# Fitting an antibody to a charged face of a monooxygenase

How do you grip a surface whose oily spots are surrounded by charge? This site on the antibiotic biosynthesis monooxygenase from Bacillaceae mixes leucine, valine and tyrosine with glutamate, lysine and arginine, spread across helices and neighboring strands. A binder has to cover the nonpolar parts while leaving each charged group either a partner or access to water.

Target sequence: MKPITINAIMTAKPGMEDNLFQEMQKMVAPSRAEKGCEEYTLHQSVEQEGVFVFYETWQDEEALKEHVATKHYQNYRRKIESLVEKREVYRLTKV

Starting antibody Fv: VH: QVQLVQSGAEVKKPGASVKVSCKAFGYNFDDYFYHWVRQAPGQGLEWVGWIYPIINLTNYAQKFQGRVTMTRDTSISTAYMELSRLRSDDTAVYYCARVSISYFNPLVLPYWGQGTMVTVSS VL: DIQMTQSPSSVSASVGDRVTIACRASQSIGNDLNWYQQRPGKAPQLLIYAASNLVSGVPSRFSGSGSGTDFTLTINSLQPEDFATYYCQQAYGTSATFGGGTKLEIK

A model of the two together, with the target as the first chain:
Amino acid sequence: MKPITINAIMTAKPGMEDNLFQEMQKMVAPSRAEKGCEEYTLHQSVEQEGVFVFYETWQDEEALKEHVATKHYQNYRRKIESLVEKREVYRLTKV
Amino acid sequence: QVQLVQSGAEVKKPGASVKVSCKAFGYNFDDYFYHWVRQAPGQGLEWVGWIYPIINLTNYAQKFQGRVTMTRDTSISTAYMELSRLRSDDTAVYYCARVSISYFNPLVLPYWGQGTMVTVSS
Amino acid sequence: DIQMTQSPSSVSASVGDRVTIACRASQSIGNDLNWYQQRPGKAPQLLIYAASNLVSGVPSRFSGSGSGTDFTLTINSLQPEDFATYYCQQAYGTSATFGGGTKLEIK
Repeated sequence: MKPITINAIMTAKPGMEDNLFQEMQKMVAPSRAEKGCEEYTLHQSVEQEGVFVFYETWQDEEALKEHVATKHYQNYRRKIESLVEKREVYRLTKV
Repeated sequence: QVQLVQSGAEVKKPGASVKVSCKAFGYNFDDYFYHWVRQAPGQGLEWVGWIYPIINLTNYAQKFQGRVTMTRDTSISTAYMELSRLRSDDTAVYYCARVSISYFNPLVLPYWGQGTMVTVSS
Repeated sequence: DIQMTQSPSSVSASVGDRVTIACRASQSIGNDLNWYQQRPGKAPQLLIYAASNLVSGVPSRFSGSGSGTDFTLTINSLQPEDFATYYCQQAYGTSATFGGGTKLEIK
């Protein structure tokens, strides 16, 4: 079982910065409550307003499969659809 | 309108591999789940698995674990399913389907490709 | 794996009839049950999702009901275009399973 690190980088549409932040913030507690979640942390860019990052660590691929099938993930994806200008997601391995 | 277009029919010998493509139309290719479902002649539907392209995450039915590989090429909005060590009972129409998690549970299959016939014969 | 048992395997009926098709899951799946129609030579089409939600554009003569392990698709007043094969499919968790199908034939 190999931990999986996700960096999800979200850039808000102009004027949607606070709305995006609030929706991303709602994900933290439910995601941390998932059995296979090892870390789920929200960061804000210090250089660019409206850029936010989830730093996530999942126990294995099964944990990540369960995460993307949760209702809180689906609801989050729906709610941010009109708020996000750019979404970049990286699946990472610790070196 | 047409959402998914699959590659053409294939004829293969036992032991070979086949790779079927599914080209998606529209934007946000990465934000959909892409499923593969097969149907042997005169038989029912059999789910093979899904890929979630944004994080390159796959989930396969246990029957196909070890023989199927699902991949994607985001630059051409295309999902792929490769099935190896083919047997005669792999002869089937292979469908791709996709779902937006903004509107449905990821295991709901609202949009289907036209199907790709794969024939495995000696 | 969650097994889906569909009955009957085939049914003969006339235009105007009411037909009921059953689907049973090997464990509770809540309302995570979908129904598909497949006409000969065509890809399947989604009719109903989450047990009872009719997809936009699907005729109101189709309805779905049930929860837990027992589910039903009902077609009121059959039309000629309804003679097809119908599949249930569980959508619980991370993996899908189809029922064996029910072929609806003209009498």

Every structure and binding outcome described here comes from computation, with nothing measured in the lab. Residues are numbered sequentially along each chain, not by an antibody convention. At each step, a script applies one or more mutations to the running best, which begins as the starting design.

## Step 1: Heavy-chain L57W

Problem: Heavy-chain Leu57, in CDR-H2, rests against target Glu61, Leu64, Lys65 and Val68. What does a tryptophan do here?

Solution: Predicted binding is much weaker, and the variant cannot be placed reliably on the target. The double ring may be too bulky. The starting design stays.

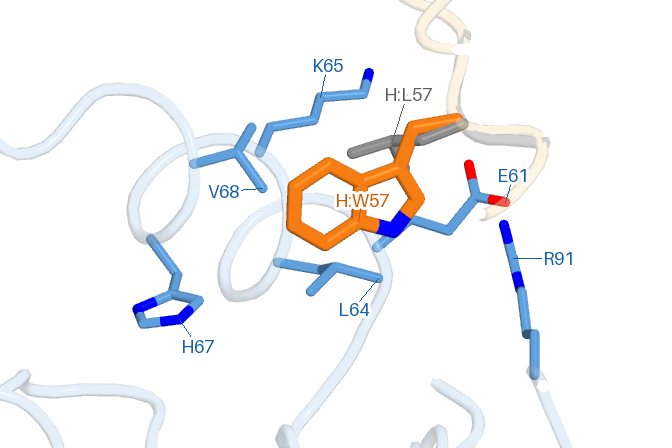
Heavy-chain L57W laid onto the earlier pose near target Glu61, Leu64, Lys65 and Val68, with the old side chain gray, the new one orange and target residues blue. The close-ups each come from a single predicted structure, whose polar contacts are dashed; some don't hold up in repeat predictions, and the text doesn't count them.

## Step 2: Heavy-chain Y52M+T58Q

Problem: In CDR-H2, heavy-chain Tyr52 lies against target Val68 and Tyr73 and hydrogen-bonds to the latter, while heavy-chain Thr58 grazes target Glu61 and Lys65. How do methionine and glutamine compare?

Solution: The calculation strongly disfavors the pair and finds no trustworthy binding mode. Either mutation could be responsible, and both are dropped.

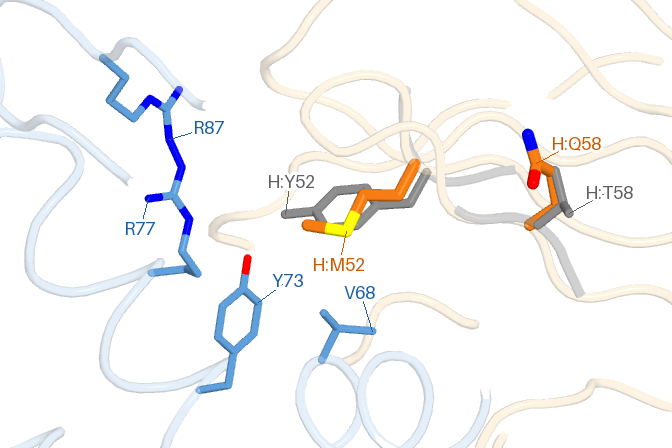
Heavy-chain Y52M+T58Q with target Val68, Tyr73, Arg77 and Arg87.

## Step 3: Heavy-chain D31Q

Problem: Heavy-chain Asp31, in CDR-H1, forms salt bridges with target Arg77 and Arg87. What happens with a neutral glutamine?

Solution: Predicted affinity falls sharply, the antibody's placement becomes uncertain, and aspartate stays. An amide can hydrogen-bond but cannot balance the arginines' charge, which probably explains the loss.

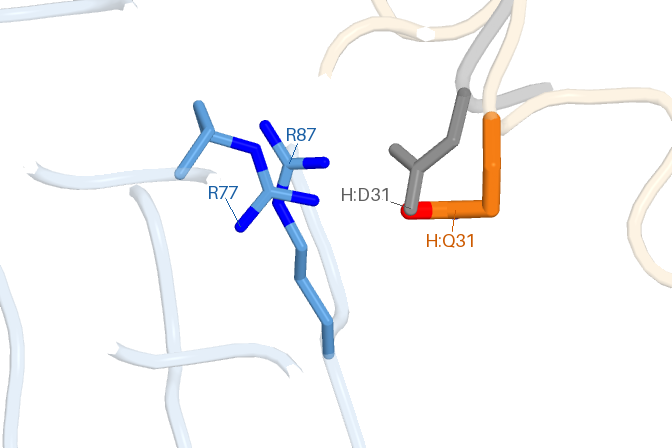
Heavy-chain D31Q laid onto the earlier pose beside target Arg77 and Arg87.

## Step 4: Heavy-chain Y52L+P106F

Problem: Heavy-chain Tyr52 meets target Val68 and Tyr73, and heavy-chain Pro106, in CDR-H3, brushes target Val68 and Ala69. How do leucine and phenylalanine fare?

Solution: The variant comes out behind in the prediction and is set aside. With no dependable model of the complex, contacts cannot show which mutation is at fault.

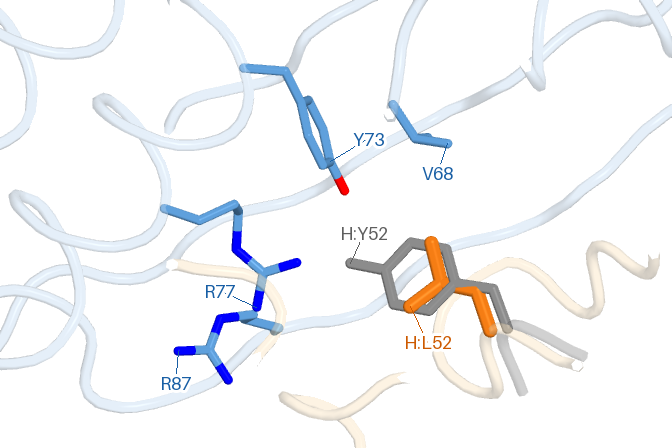
Heavy-chain Y52L with target Val68, Tyr73, Arg77 and Arg87.

## Step 5: Heavy-chain F33M

Problem: Heavy-chain Phe33, in CDR-H1, leans on target Val68. What follows when its ring becomes a flexible methionine?

Solution: The mutation is predicted to be harmless, though it is not kept. Methionine only skims target Val68, suggesting that close contact from this position matters little.

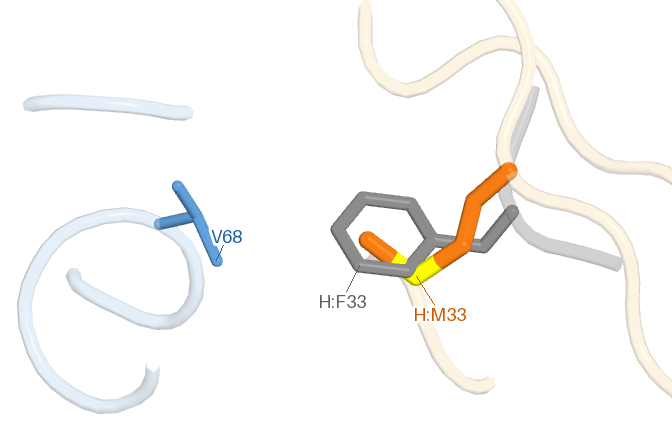
Heavy-chain F33M beside target Val68.

## Step 6: Heavy-chain F33W+Y52R

Problem: Heavy-chain Phe33 and Tyr52 both touch target Val68, and the tyrosine also engages target Tyr73. What if they become tryptophan and arginine?

Solution: Predicted binding is far weaker, no convincing arrangement emerges, and the pair is discarded. Extra bulk or a positive charge near the target's arginines could be the cause, but the two cannot be separated.

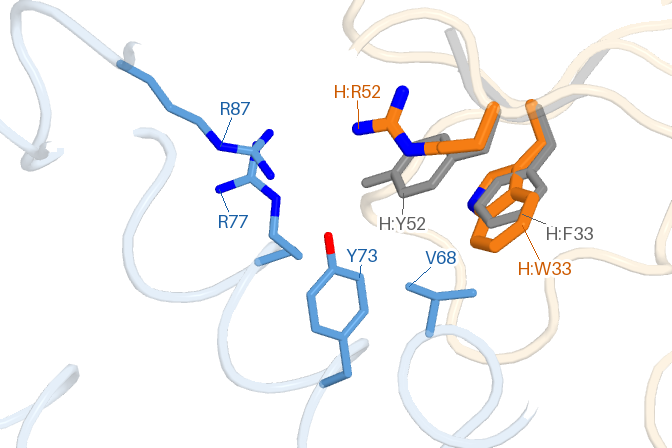
Heavy-chain F33W+Y52R laid onto the earlier pose with target Val68, Tyr73, Arg77 and Arg87.

## Step 7: Light-chain G93N

Problem: Light-chain Gly93, in CDR-L3, lies just within reach of target Ala69. What does an asparagine side chain change?

Solution: Predicted affinity holds about level, so glycine stays. Asparagine makes only glancing contact with target Glu66 and Ala69, probably too little to matter.

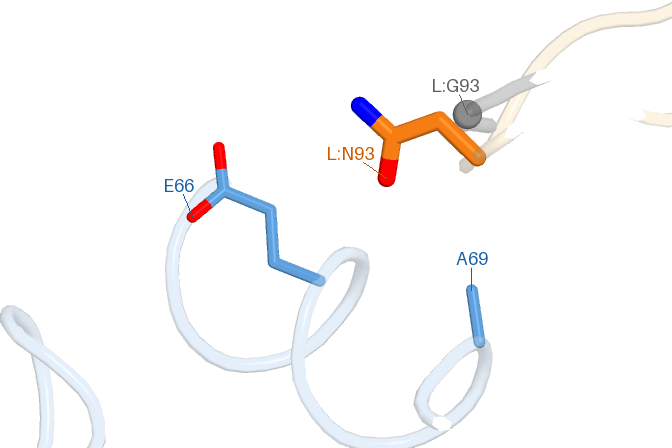
Light-chain G93N near target Glu66 and Ala69.

## Step 8: Heavy-chain P106L + light-chain G30D

Problem: Heavy-chain Pro106 brushes target Val68 and Ala69, while light-chain Gly30, in CDR-L1, has no lasting target contact. What comes of leucine and aspartate?

Solution: Predicted binding is much stronger, and both mutations enter the running best. Heavy-chain Leu106 settles onto target Val68 and Ala69. Elsewhere, heavy-chain Tyr32 and Tyr52 gain hydrogen bonds to target Glu81 and Arg87, respectively. Heavy-chain Ile101 trades target Tyr73 for Arg78, and heavy-chain Ser102 loses its bond to target Glu81.

Leucine covering a nonpolar patch is a plausible explanation. However, neither mutation is tested alone, and the aspartate could contribute from a distance.

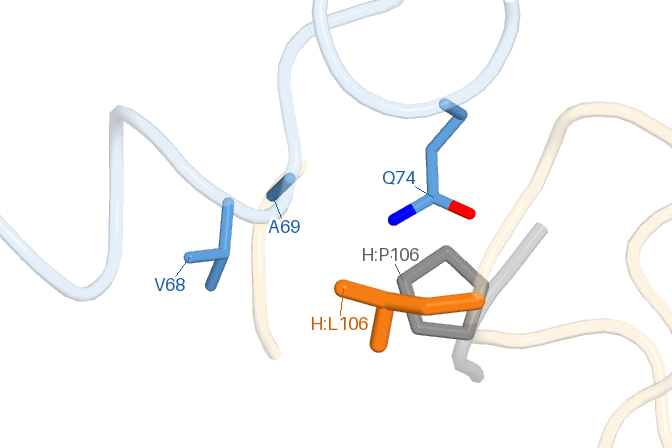
Heavy-chain P106L with target Val68, Ala69 and Gln74.

## Step 9: Heavy-chain V99N

Problem: Heavy-chain Val99, in CDR-H3, makes no consistent contact with the target. Does a polar asparagine make a difference?

Solution: Predicted affinity rises, and V99N joins the running best. The asparagine grazes target Gln74, and heavy-chain Trp50 now rests against target Lys65. So faint a direct contact hardly explains the gain, which may instead reflect a shift in the loops.

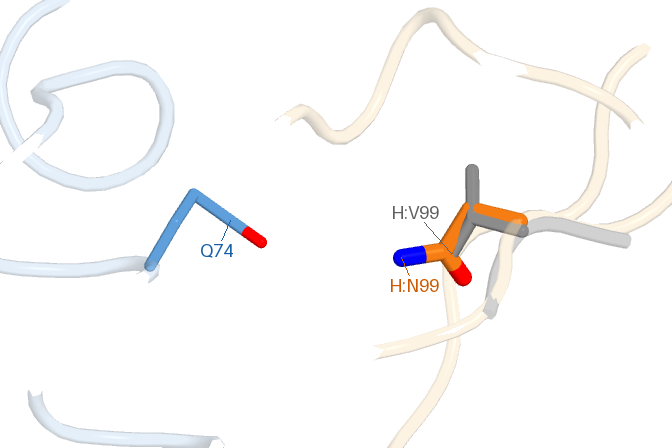
Heavy-chain V99N near target Gln74.

## Step 10: Heavy-chain D31N+L57W

Problem: Heavy-chain Asp31 pairs with target Arg77 and Arg87, and heavy-chain Leu57 now touches target Glu61, Leu64 and Lys65. How do asparagine and tryptophan perform?

Solution: They come out far behind in the prediction and are dropped. The salt bridges give way to a hydrogen bond with target Arg87. Tryptophan adds contacts with target Ile4 and Arg91, but heavy-chain Trp50 loses target Lys65. Given steps 1 and 3, lost charge and added bulk may both contribute.

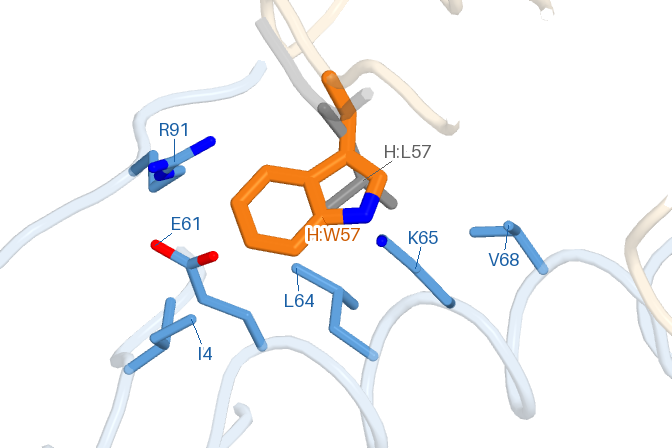
Heavy-chain L57W among target Ile4, Glu61, Leu64, Lys65, Val68 and Arg91.

## Step 11: Heavy-chain L57Y+T58L

Problem: Heavy-chain Leu57 sits on target Glu61, Leu64 and Lys65, and heavy-chain Thr58 just reaches that lysine. What about tyrosine and leucine?

Solution: The combination is predicted to be very harmful and is rejected. Its position on the target is unresolved. Crowding by another aromatic ring would fit the tryptophan result, although T58L may share the blame.

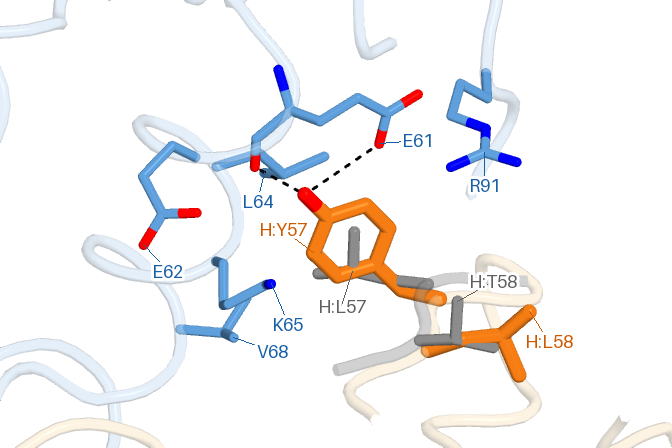
Heavy-chain L57Y+T58L near target Glu61, Leu64, Lys65 and Val68.

## Step 12: Heavy-chain S102N

Problem: Heavy-chain Ser102, in CDR-H3, now only skims target Arg78. How does the larger asparagine compare?

Solution: Predicted binding is essentially unchanged, and serine stays. Asparagine touches the same arginine just as lightly, so either polar side chain seems acceptable.

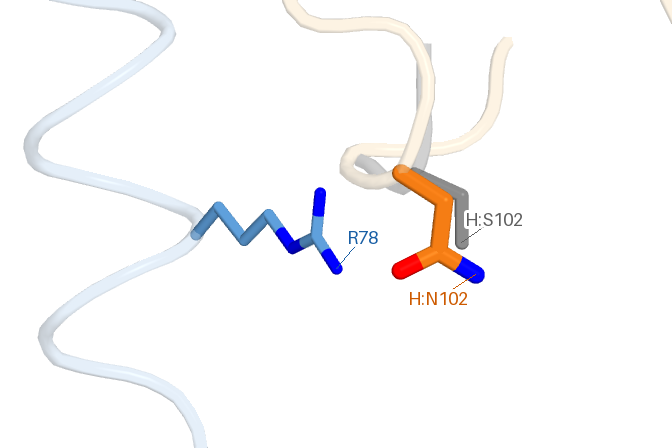
Heavy-chain S102N beside target Arg78.

## Step 13: Heavy-chain Y32I+F104L

Problem: Heavy-chain Tyr32, in CDR-H1, by now only grazes target Glu81, while heavy-chain Phe104, in CDR-H3, lies against target Asn75 and Arg78. What if these rings become isoleucine and leucine?

Solution: The prediction is roughly a tie, leaving the running best in place. Isoleucine has no persistent target contact, while leucine keeps phenylalanine's partners. Heavy-chain Ile101 picks up target Gln74, and heavy-chain Tyr52 loses its bond to target Arg87. Neither replaced ring appears essential.

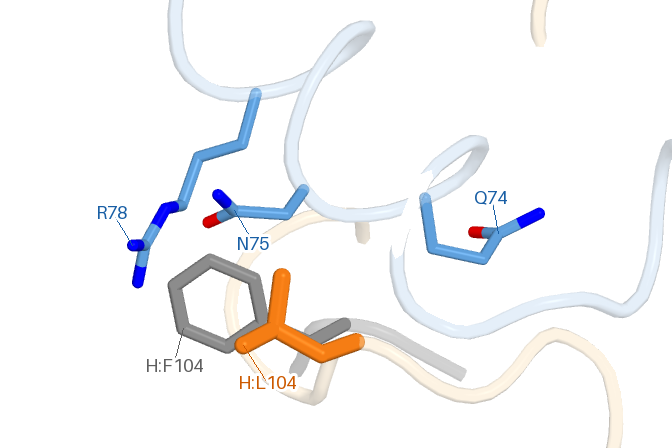
Heavy-chain F104L with target Gln74, Asn75 and Arg78.

## Step 14: Heavy-chain N59W

Problem: Heavy-chain Asn59, in CDR-H2, lies against target Lys65 and hydrogen-bonds to it. How does tryptophan behave there?

Solution: The calculation disfavors it, so asparagine stays. The ring touches target Glu62 and Lys65 without the hydrogen bond. Heavy-chain Asn56 also loses its backbone bond to target Arg91, heavy-chain Leu106 leaves target Val68, and light-chain Thr94 leaves target Lys65. Despite some new packing elsewhere, the bulk seems to unsettle the interface.

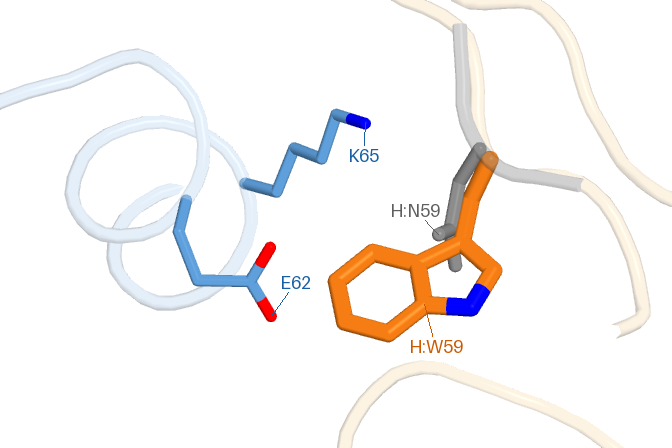
Heavy-chain N59W beside target Glu62 and Lys65.

## Step 15: Light-chain T94R

Problem: Light-chain Thr94, in CDR-L3, rests against target Lys65 and Glu66. What does a positively charged arginine do?

Solution: Predicted affinity falls steeply, and threonine stays. Arginine does form salt bridges with target Glu62 and Glu66, plus a hydrogen bond to the former's backbone. But target Lys65 loses its hydrogen bond with heavy-chain Asn59 and its contact with heavy-chain Trp50. Disturbing that lysine's surroundings may cost more than exposed salt bridges repay.

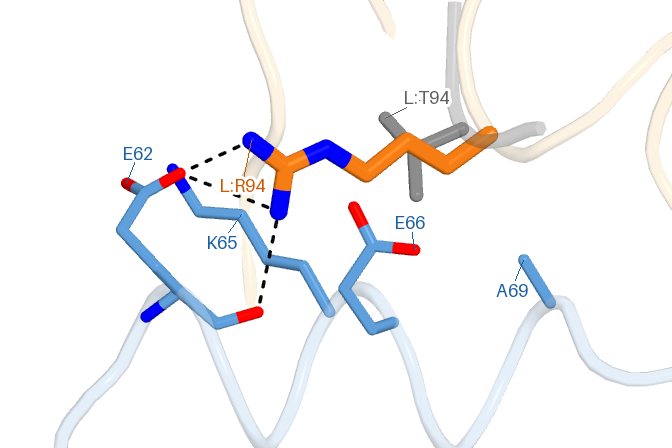
Light-chain T94R with target Glu62, Lys65, Glu66 and Ala69.

## Step 16: Heavy-chain F104G+L106F

Problem: Heavy-chain Phe104 covers target Asn75 and Arg78, and heavy-chain Leu106 covers target Val68 and Ala69. What happens when the first loses its ring and the second gains one?

Solution: Predicted binding stays about the same, and neither mutation is kept. Glycine merely brushes target Gln74, while the new phenylalanine meets target Ala69 and Gln74. Heavy-chain Trp50 loses target Lys65, but heavy-chain Leu57 regains target Val68, so gains and losses may cancel.

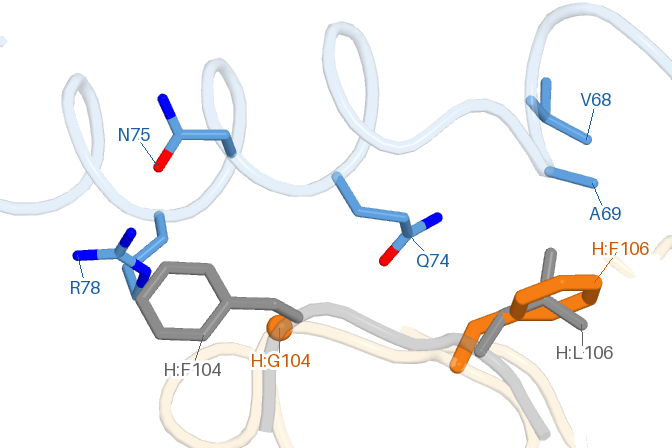
Heavy-chain F104G+L106F with target Val68, Ala69, Gln74, Asn75 and Arg78.

## Step 17: Heavy-chain L57N

Problem: Heavy-chain Leu57 contacts target Glu61, Leu64 and Lys65. How does asparagine, similar in size but polar, fare?

Solution: It lands far behind in the prediction and is discarded. Of those partners only target Leu64 remains, and the backbone bond between heavy-chain Asn56 and target Arg91 disappears. Together with the aromatic variants, this suggests that the position needs both moderate size and a nonpolar surface.

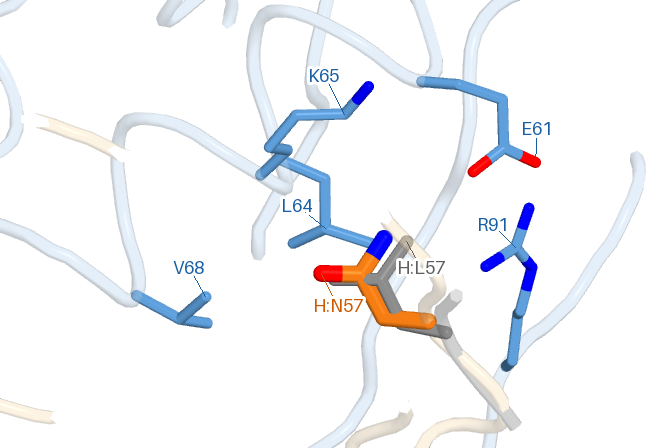
Heavy-chain L57N near target Glu61, Leu64, Lys65, Val68 and Arg91.

## Step 18: Heavy-chain Y52L+F104G

Problem: Heavy-chain Tyr52 lies against target Val68 and Tyr73 and hydrogen-bonds to target Tyr73 and Arg87. Heavy-chain Phe104 meets target Asn75 and Arg78. What results from leucine and glycine?

Solution: The pair is predicted to be harmless but is not adopted. Leucine only grazes target Val68, as glycine does target Gln74. Heavy-chain Ile55 gains contact with target Arg91, while heavy-chain Ile54 loses target Arg87. The contacts do not explain why so much can be lost at so little cost.

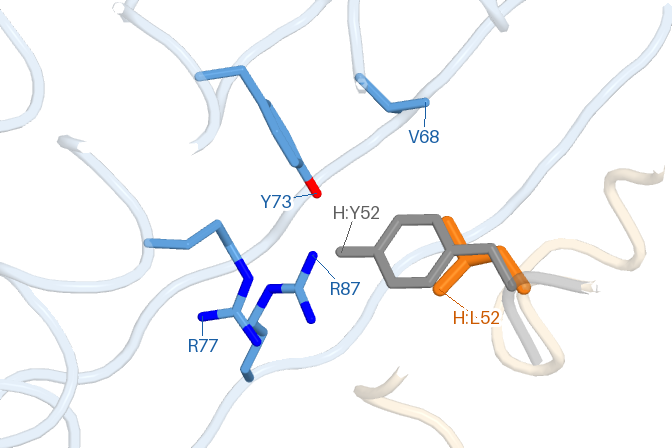
Heavy-chain Y52L with target Val68, Tyr73, Arg77 and Arg87.

## The final design

The overall best is the step 9 design, carrying heavy-chain V99N+P106L and light-chain G30D. Its predicted binding is much stronger than the starting design's, and its interface is modelled with confidence.

Final sequence: VH: QVQLVQSGAEVKKPGASVKVSCKAFGYNFDDYFYHWVRQAPGQGLEWVGWIYPIINLTNYAQKFQGRVTMTRDTSISTAYMELSRLRSDDTAVYYCARNSISYFNLLVLPYWGQGTMVTVSS VL: DIQMTQSPSSVSASVGDRVTIACRASQSIDNDLNWYQQRPGKAPQLLIYAASNLVSGVPSRFSGSGSGTDFTLTINSLQPEDFATYYCQQAYGTSATFGGGTKLEIK

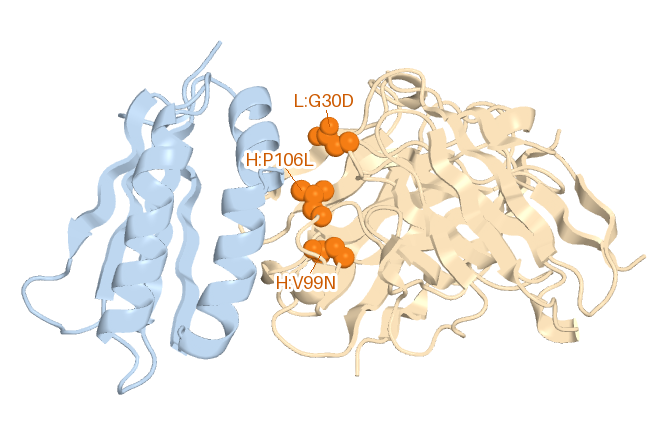
The final complex, with the target pale blue, the binder pale orange and side chains that differ from the start as orange spheres.

## What this target wants

The predictions favor a negative charge at heavy-chain position 31, facing target Arg77 and Arg87, and a medium-sized nonpolar side chain at heavy-chain position 57, against target Glu61, Leu64 and Lys65. Around that lysine, they prefer the compact, polar heavy-chain Asn59 and light-chain Thr94 to the large replacements tried.

They also favor heavy-chain Asn99, perhaps indirectly, and the combination of light-chain Asp30 with heavy-chain Leu106, whose side chain covers target Val68 and Ala69. Heavy-chain Trp50, Ile54, Ile55 and Ile101 supply further packing, and heavy-chain Asn56 a backbone hydrogen bond, though none is tested by mutation.

Heavy-chain positions 32, 33, 102 and 104 and light-chain position 93 tolerate at least some change. Heavy-chain Tyr52 is less clear: paired mutations that remove it are disfavored in the starting design, yet leucine is tolerated alongside F104G in the final one.

The calculations argue against neutralizing heavy-chain Asp31, making heavy-chain Leu57 aromatic or polar, or crowding target Lys65 with tryptophan or arginine. On this surface, a side chain can gain contacts, even salt bridges, while predicted affinity falls.